Mutating an antibody Fv against Staphylococcus aureus SAHV_0999

A tyrosine on a helix, flanked by acidic residues, marks this site on the Staphylococcus aureus UPF0738 protein SAHV_0999. In the starting antibody, VH sat over that helix and VL over the neighbouring strands.

Target: MRLYINEIKIKDDILYCYTEDSIKGLSEVGQMLVDSDNYAFAYTLDDGKAYAYLIFVQETWTMLHENTTKKIIINDELELTEFHQELTYILDNIKGNNNYGKEFVATVEETFDIE

Starting design: VH: QVQLVQSGAEVKKPGASVKVSCKAFGYTSTRVRIHWVRQAPGQGLEWVGWISIYNGKTRYAQKFQGRVTMTRDTSISTAYMELSRLRSDDTAVYYCARSLDAGFLYFDSWGQGTMVTVSS VL: DIQMTQSPSSVSASVGDRVTIACQASQYLLLGLNWYQQRPGKAPQLLIYAAKHLQSGVPSRFSGSGSGTDFTLTINSLQPEDFATYYCQQDDNRGSTFGGGTKLEIK

Predicted complex (target, then binder):
């Protein structure tokens, strides 16, 4: 199940992210995946039976890059405690790695200021 | 090109342990996982587990939990799989294979395989 | 754990035929799945990753399709060297699961 983040608000030290889908009964798994075909990062949740994925599309990336020290809270109810660690890890893995696709890599490197 | 070269065939008695090595040559980024996959004679592929070369984190299939240990030595680009308390049904070819740590999780390089025979 | 159901378990076909192999996952696969070819006595080799992307050096007669839980591998214009066993595989970043395999025999 794909749960798209469609709104981000900043208040104090918190990045409030919203999806229109209900996240009731979901808890974090904490692994992030790269969906290079759709220019998105997916943060893994589960309901105890199956995975669900919070989708951070390209349009959210600048906001994520600019707020690396802020807590991430989804729908005012779920903190993503592994988000920044996982994002840092996948960005390091994408850097210069054309197995993800040359255009995708270039886009990520430009957006996140990766040398 | 990355090549994975495995240690030679082993013959073991039930109850013993075996340690198989997998050495990487060529481009050897540490941002990879080494998976172990086994294949019993005439059977399909069975995933055993992985080790991250980057940070040493491991995951084992539930069937092997408690009997398998995976390690790596980054100074010689080598990963190891040790399987203990061997049984005759552990007789298989053991492959190592490489994937990225995230994103497109597919095995882009495979070792040649190591035959492990467990017999009385 | 994600279960992979692969069908058929074997197929016999003639050179030039079109062959389709199916794989079904027990839950949605975010990034799709991968296909491997294993020739007798050899290690498996990657054919297709992320459902539809051909690995470098794989002939264009191979193609993959599908999304979510239902995936197919298609071989157009079957060649004698395509005699092999084919496996689908998923990896959810925590673990990996293979289908049971499809043995392709050339008539």
């Amino acid at each position: 199940m794909r749960l798209y983040i469609n709104e981000i608000k900043i208040k104090d030290d918190i990045l409030y992210c919203y999806t229109e889908d209900s996240i009731k009964g979901l808890s974090e798994v904490g692994q992030m995946l790269v969906d290079s075909d759709n220019y998105a990062f997916a943060y893994t949740l589960d309901d105890g039976k199956a995975y669900a994925y919070l989708i951070f599309v390209q349009e959210t990336w600048t906001m994520l890059h600019e707020n690396t020290t802020k807590k991430i809270i989804i729908n005012d109810e779920l903190e993503l405690t592994e988000f920044h660690q996982e994002l840092t890890y996948i960005l390091d893995n994408i850097k210069g790695n054309n197995n993800y696709g040359k255009e995708f890599v270039a886009t990520v490197e430009e957006t996140f200021d990766i040398e | 090109q990355v090549q994975l070269v495995q240690s030679g065939a082993e013959v073991k008695k039930p109850g013993a342990s075996v340690k198989v090595s997998c050495k990487a040559f060529g481009y050897t980024s540490t941002r990879v996982r080494i998976h172990w996959v086994r294949q019993a004679p005439g059977q399909g592929l069975e995933w055993v587990g992985w080790i991250s070369i980057y940070n040493g984190k491991t995951r084992y299939a539930q069937k092997f939990q408690g009997r398998v240990t995976m390690t790596r030595d980054t100074s010689i680009s080598t990963a190891y799989m040790e399987l203990s308390r061997l049984r005759s049904d552990d007789t298989a070819v053991y492959y190592c294979a490489r994937s990225l740590d995230a994103g497109f999780l597919y095995f882009d390089s495979w070792g040649q395989g190591t035959m492990v025979t467990v017999s009385s | 754990d994600i279960q992979m159901t692969q069908s058929p378990s074997s197929v016999s076909a003639s050179v030039g035929d079109r062959v389709t192999i199916a794989c079904q996952a027990s839950q949605y696969l975010l990034l799709g799945l991968n296909w491997y070819q294993q020739r007798p006595g050899k290690a498996p080799q990657l054919l297709i990753y992320a459902a539809k992307h051909l690995q470098s050096g794989v002939p264009s007669r191979f193609s993959g399709s599908g999304s979510g839980t239902d995936f197919t591998l298609t071989i157009n214009s079957l060649q004698p060297e395509d005699f092999a066993t084919y496996y689908c595989q998923q990896d959810d970043n925590r673990g990996s699961t293979f289908g049971g395999g499809t043995k392709l025999e050339i008539k």

Each mutation's effect was inferred from how a prediction model scored the interface, so structures and outcomes alike were computed, not measured. Numbering is sequential along each chain. Antibody residues are marked VH or VL, and unmarked residues are the target's.

Trial 1 combined VH Asp101Ala with VL Leu31Trp. The aspartate had hydrogen-bonded to target Tyr89, and the leucine had rested against Asp35. Predicted binding was weaker than for the starting design. No reliable pose emerged, so the lost hydrogen bond and the tryptophan's bulk were only possible causes.

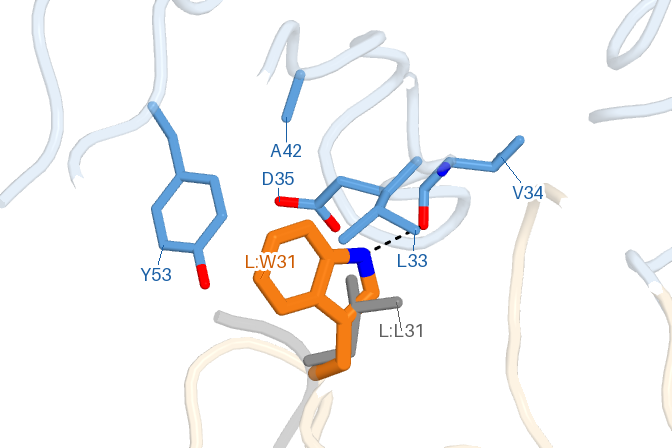
VL Leu31Trp near Leu33, Val34 and Asp35, with the old side chain gray, the new one orange and target residues blue. Dashes in these pictures mark polar contacts in a single prediction; only those that persist from model to model count as bonds in the text.

Trial 2 made VH Tyr54Asp and VL Asn93Ser. The tyrosine had leaned on Tyr89, and the asparagine on Gln31 and Leu33. The pair was superior by the score and became the running best. The aspartate hydrogen-bonded to Tyr89, while the serine still touched Gln31. A carboxylate may suit the tyrosine's hydroxyl, though neither mutation was tested alone.

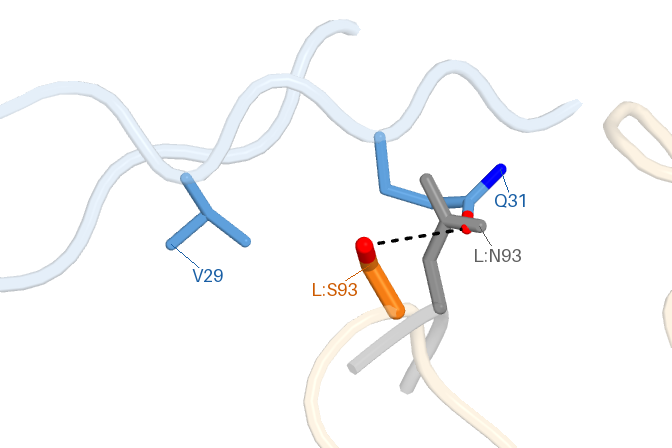
VL Asn93Ser beside Val29 and Gln31, with the old binder laid onto the new pose.

Trial 3 paired VH Phe104Arg with VL Ser93Asn. The phenylalanine had lain against Tyr100 and bonded to it through its backbone, and the serine had touched Gln31. Predicted binding was far weaker. The complex could not be placed reliably, perhaps because a charged side chain suited Tyr100 poorly.

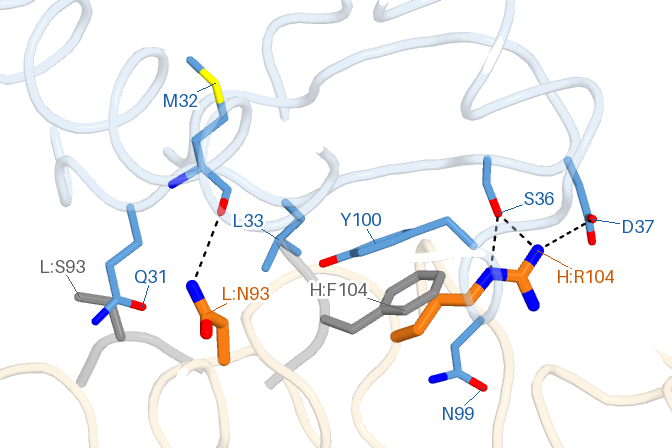
VH Phe104Arg and VL Ser93Asn, with Gln31, Leu33, Asp37 and Tyr100.

Trial 4 made VH Phe104Arg and VL His53Tyr/Ser93Asn, this time also replacing a histidine hydrogen-bonded to Asp37. It was inferior by the score to the running best. The new tyrosine kept that bond, but the pose shifted, and the arginine reached Ser36 and Asp37 instead of Tyr100. VH Arg31 lost its salt bridge to Asp92, which may have outweighed the new contacts.

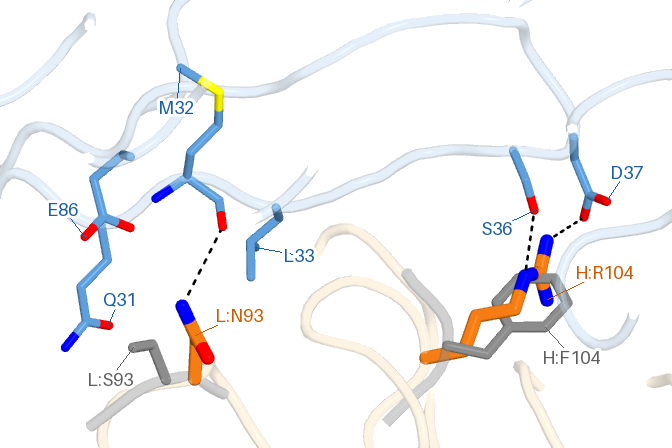
VL Ser93Asn and VH Phe104Arg near Gln31, Ser36 and Asp37, with the old binder laid onto the new pose.

Trial 5 introduced VH Leu100Ser and VL Ser93Tyr, whose predecessors had touched Asn93 and Gln31 respectively. Predicted binding was probably weaker, and neither was kept. The new serine bonded to Tyr89 and the new tyrosine met Val29. Losing the Asp92 salt bridge and the bond from VH Asp54 to Tyr89 may have offset those gains.

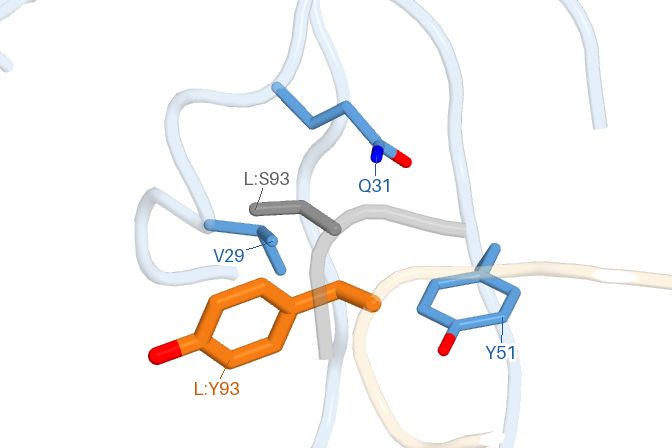
VL Ser93Tyr with Val29, Gln31 and Tyr51.

Trial 6 made VH Arg31His and VL Ser93His/Arg94Phe. The VH arginine had paired with Asp92, the VL arginine with Asp46, and the serine had touched Gln31. Slightly superior by the score, this became the running best. VH His31 hydrogen-bonded to Asp92, VL His93 added Val29 and a backbone bond to Gln31, and VL Phe94 lay against Val29 and Tyr51. Better packing may have compensated for the lost salt bridges.

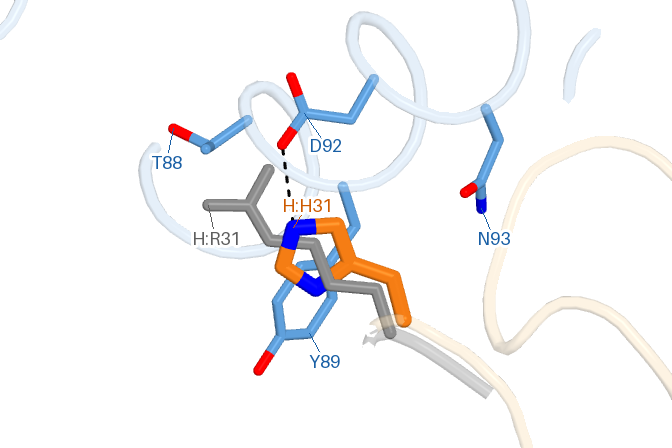
VH Arg31His beside Tyr89, Asp92 and Asn93.

Trial 7 combined VH Leu100Asn/Phe104Leu with VL Phe94Arg. The old VH residues had contacted Asn93 and Tyr100, and the VL ring Val29 and Tyr51. The set was predicted to be very damaging. Without a dependable pose, the contacts offered no explanation.

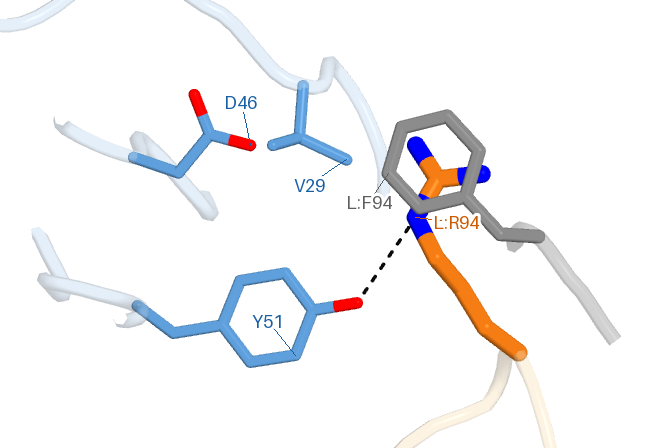
VL Phe94Arg with Val29, Asp46 and Tyr51.

Trial 8 made VH Ala102Lys/Phe104Met and the framework mutation VL Tyr49Asn. The alanine's backbone had bonded to Asn93, the phenylalanine had met Tyr100, and the tyrosine had held Asn99. The result was far inferior by the score. Its pose was uncertain, but a lysine may have been too long for the alanine's place, and the shorter VL side chain may have missed Asn99.

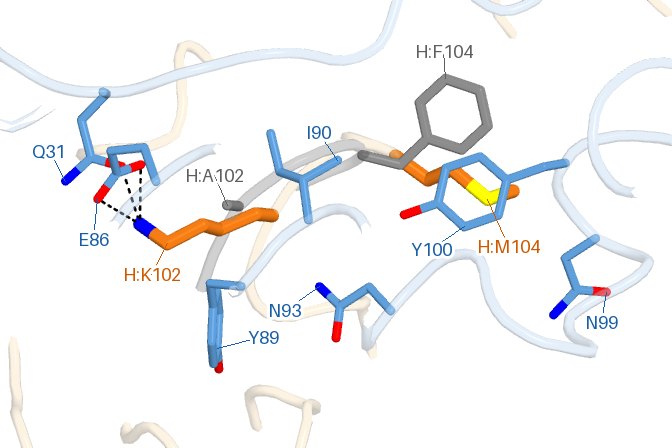
VH Ala102Lys/Phe104Met among Glu86, Tyr89, Asn93 and Tyr100.

Trial 9 tested VH Asp101Ile alone. The aspartate had rested on Tyr89, its backbone bonded to Gln31. The mutation was predicted to be tolerated, with essentially no change, and the running best stood. Isoleucine also lay against Tyr89, suggesting that this contact needed no charge.

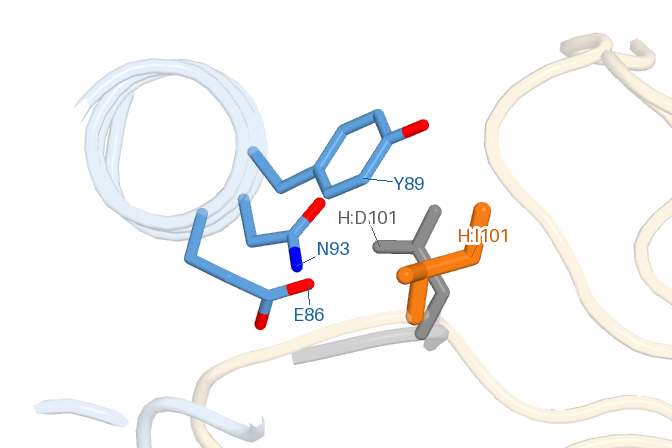
VH Asp101Ile near Glu86, Tyr89 and Asn93.

Trial 10 made VH His31Arg/Leu100Asn/Ala102Ser. The histidine had contacted Tyr89 and Asp92, and the other two Asn93. Predicted binding was weaker. The serine gained a hydrogen bond to Glu86, but the arginine formed no salt bridge, and VH Asp101 lost Gln31 and Tyr89. The loop may have been unable to satisfy serine and aspartate together.

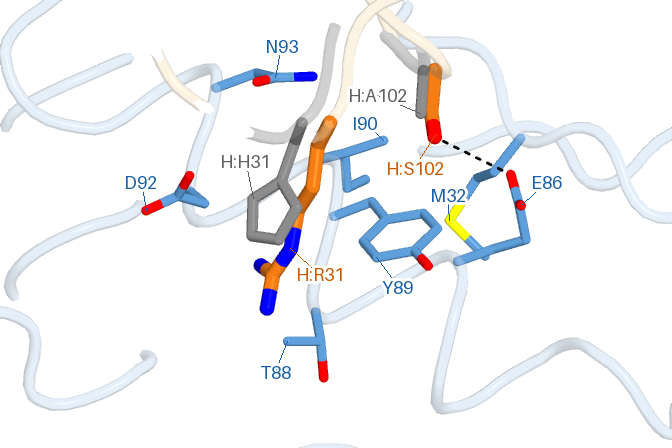
VH His31Arg/Ala102Ser with Glu86, Tyr89, Ile90 and Asp92.

Trial 11 joined VH Leu100Asn/Asp101Ile/Ala102Ser to VL Phe94Arg. The old VH stretch had touched Asn93, Gln31 and Tyr89, and the phenylalanine Val29 and Tyr51. The combination was predicted to be advantageous and became the running best. VH Asn100 hydrogen-bonded to Asn93 and VH Ser102 to Glu86, while VH Ile101 kept the backbone bond to Gln31. VL Arg94 regained its salt bridge to Asp46. Every one of these mutations had appeared before without a gain, so context evidently mattered. Removing a negative charge near the acidic helix may have let the polar neighbours settle.

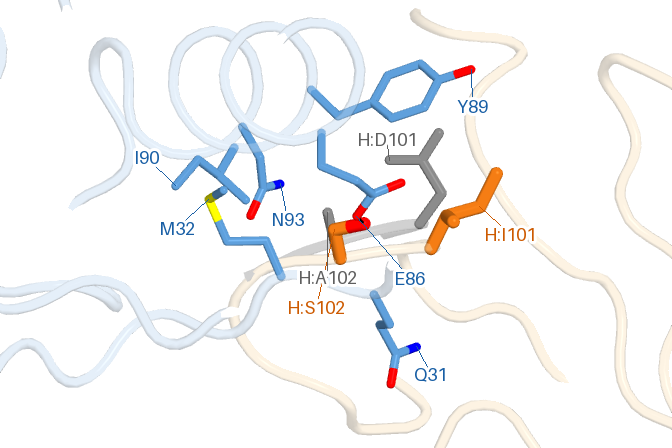
VH Asp101Ile/Ala102Ser with Gln31, Glu86, Tyr89 and Asn93.

Trial 12 tested VH His31Arg alone, at a point when the histidine touched only Tyr89. Predicted binding was stronger, and the mutation was carried forward. Arginine kept Tyr89 and restored the salt bridge to Asp92. Its value probably depended on reaching that carboxylate, which it had not done in trial 10.

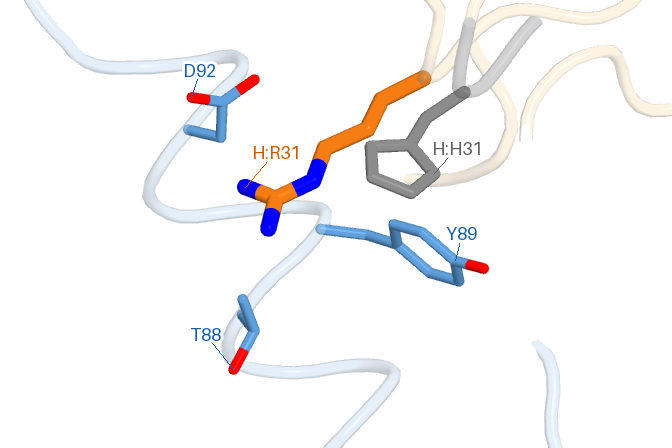
VH His31Arg beside Thr88, Tyr89 and Asp92.

Trial 13 made VH Phe104Leu and VL His93Phe. The old residues had contacted Tyr100 from VH, and Val29 and Gln31 from VL. The pair was slightly superior by the score and became the running best. Both replacements kept those contacts, and VH Gly103 regained a backbone bond to Val34. A subtly better fit was plausible, and VH Leu104 was evidently acceptable here despite trial 7.

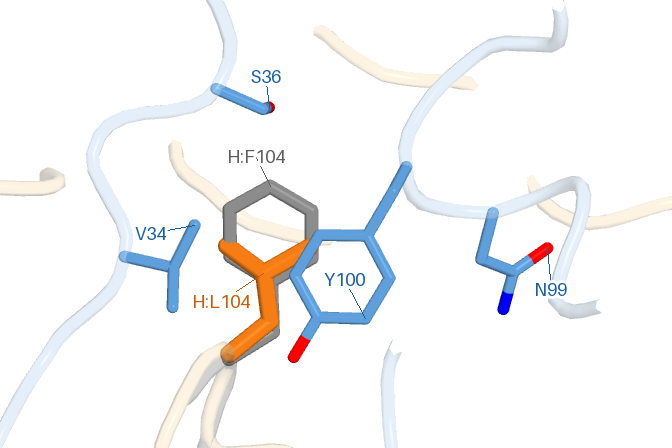
VH Phe104Leu near Val34, Asn99 and Tyr100.

Trial 14 combined VH Arg33His/Leu104Ser with VL Leu30Glu. The arginine had only grazed Gln31, the VH leucine had met Tyr100, and the VL leucine had nestled among Arg2, Leu33 and Tyr53. Predicted binding was far weaker. No trustworthy pose resulted, but making two hydrophobic contact residues polar was a likely cause.

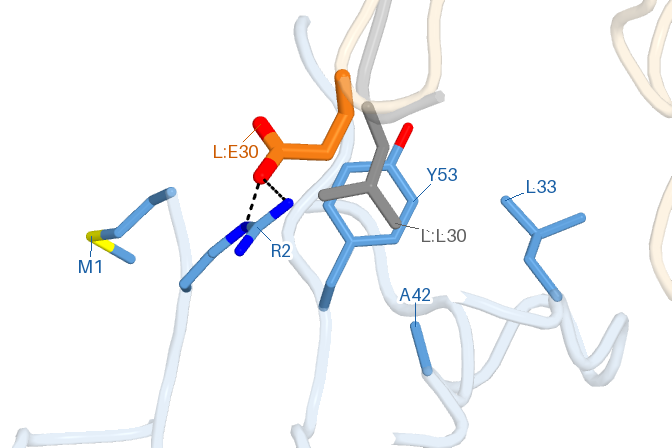
VL Leu30Glu among Arg2, Leu33 and Tyr53.

Trial 15 made VH Ile101Glu/Ser102Ala. The isoleucine had contacted Gln31 and Tyr89, and the serine had bonded to Glu86. This was predicted to be very damaging. Both new residues touched Tyr89, but the Glu86 bond disappeared, as did the Asp92 salt bridge and the hold of VH Asp54 on Tyr89. Added negative charge, the missing hydroxyl, or both may have unsettled VH on the helix.

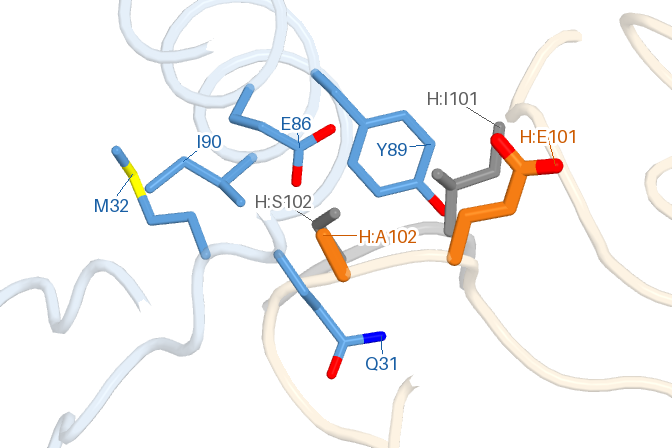
VH Ile101Glu/Ser102Ala with Gln31, Glu86 and Tyr89.

The overall best was the design from trial 13, far superior to the start by the score and with a confidently predicted interface. It carried VH Tyr54Asp/Leu100Asn/Asp101Ile/Ala102Ser/Phe104Leu and VL Asn93Phe.

Final design: VH: QVQLVQSGAEVKKPGASVKVSCKAFGYTSTRVRIHWVRQAPGQGLEWVGWISIDNGKTRYAQKFQGRVTMTRDTSISTAYMELSRLRSDDTAVYYCARSNISGLLYFDSWGQGTMVTVSS VL: DIQMTQSPSSVSASVGDRVTIACQASQYLLLGLNWYQQRPGKAPQLLIYAAKHLQSGVPSRFSGSGSGTDFTLTINSLQPEDFATYYCQQDDFRGSTFGGGTKLEIK

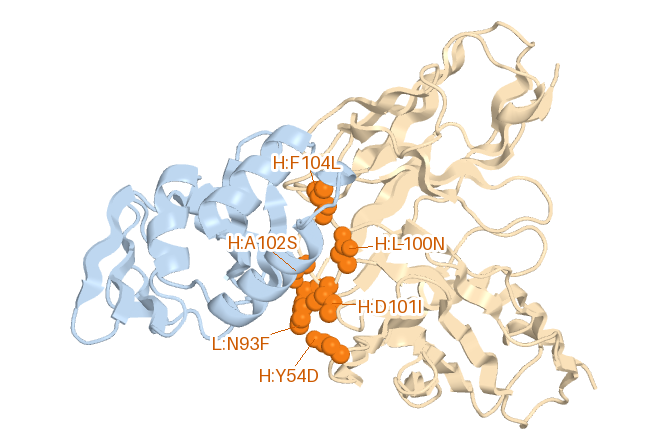
The whole final complex, target pale blue and binder pale orange, with side chains that differ from the start as orange spheres.

Along the target's helix, the predictions favored surrounding Tyr89 while satisfying its polar neighbours. That meant arginine at VH 31 reaching Asp92, the only gain isolated by a single mutation, and a hydrogen-bond acceptor at VH 54. Asparagine, isoleucine and serine at VH 100 to 102 were favored as a group, facing Asn93, Tyr89 and Glu86.

Elsewhere, they favored hydrophobic side chains at VH 104 against Tyr100 and at VL 30 and 31 against Leu33. They also favored phenylalanine or histidine at VL 93 over Val29 and Gln31, and the best design paired VL Arg94 with Asp46. The changes to avoid, all seen only in combinations, were arginine or serine at VH 104, glutamate at VH 101 or VL 30, lysine at VH 102 and tryptophan at VL 31.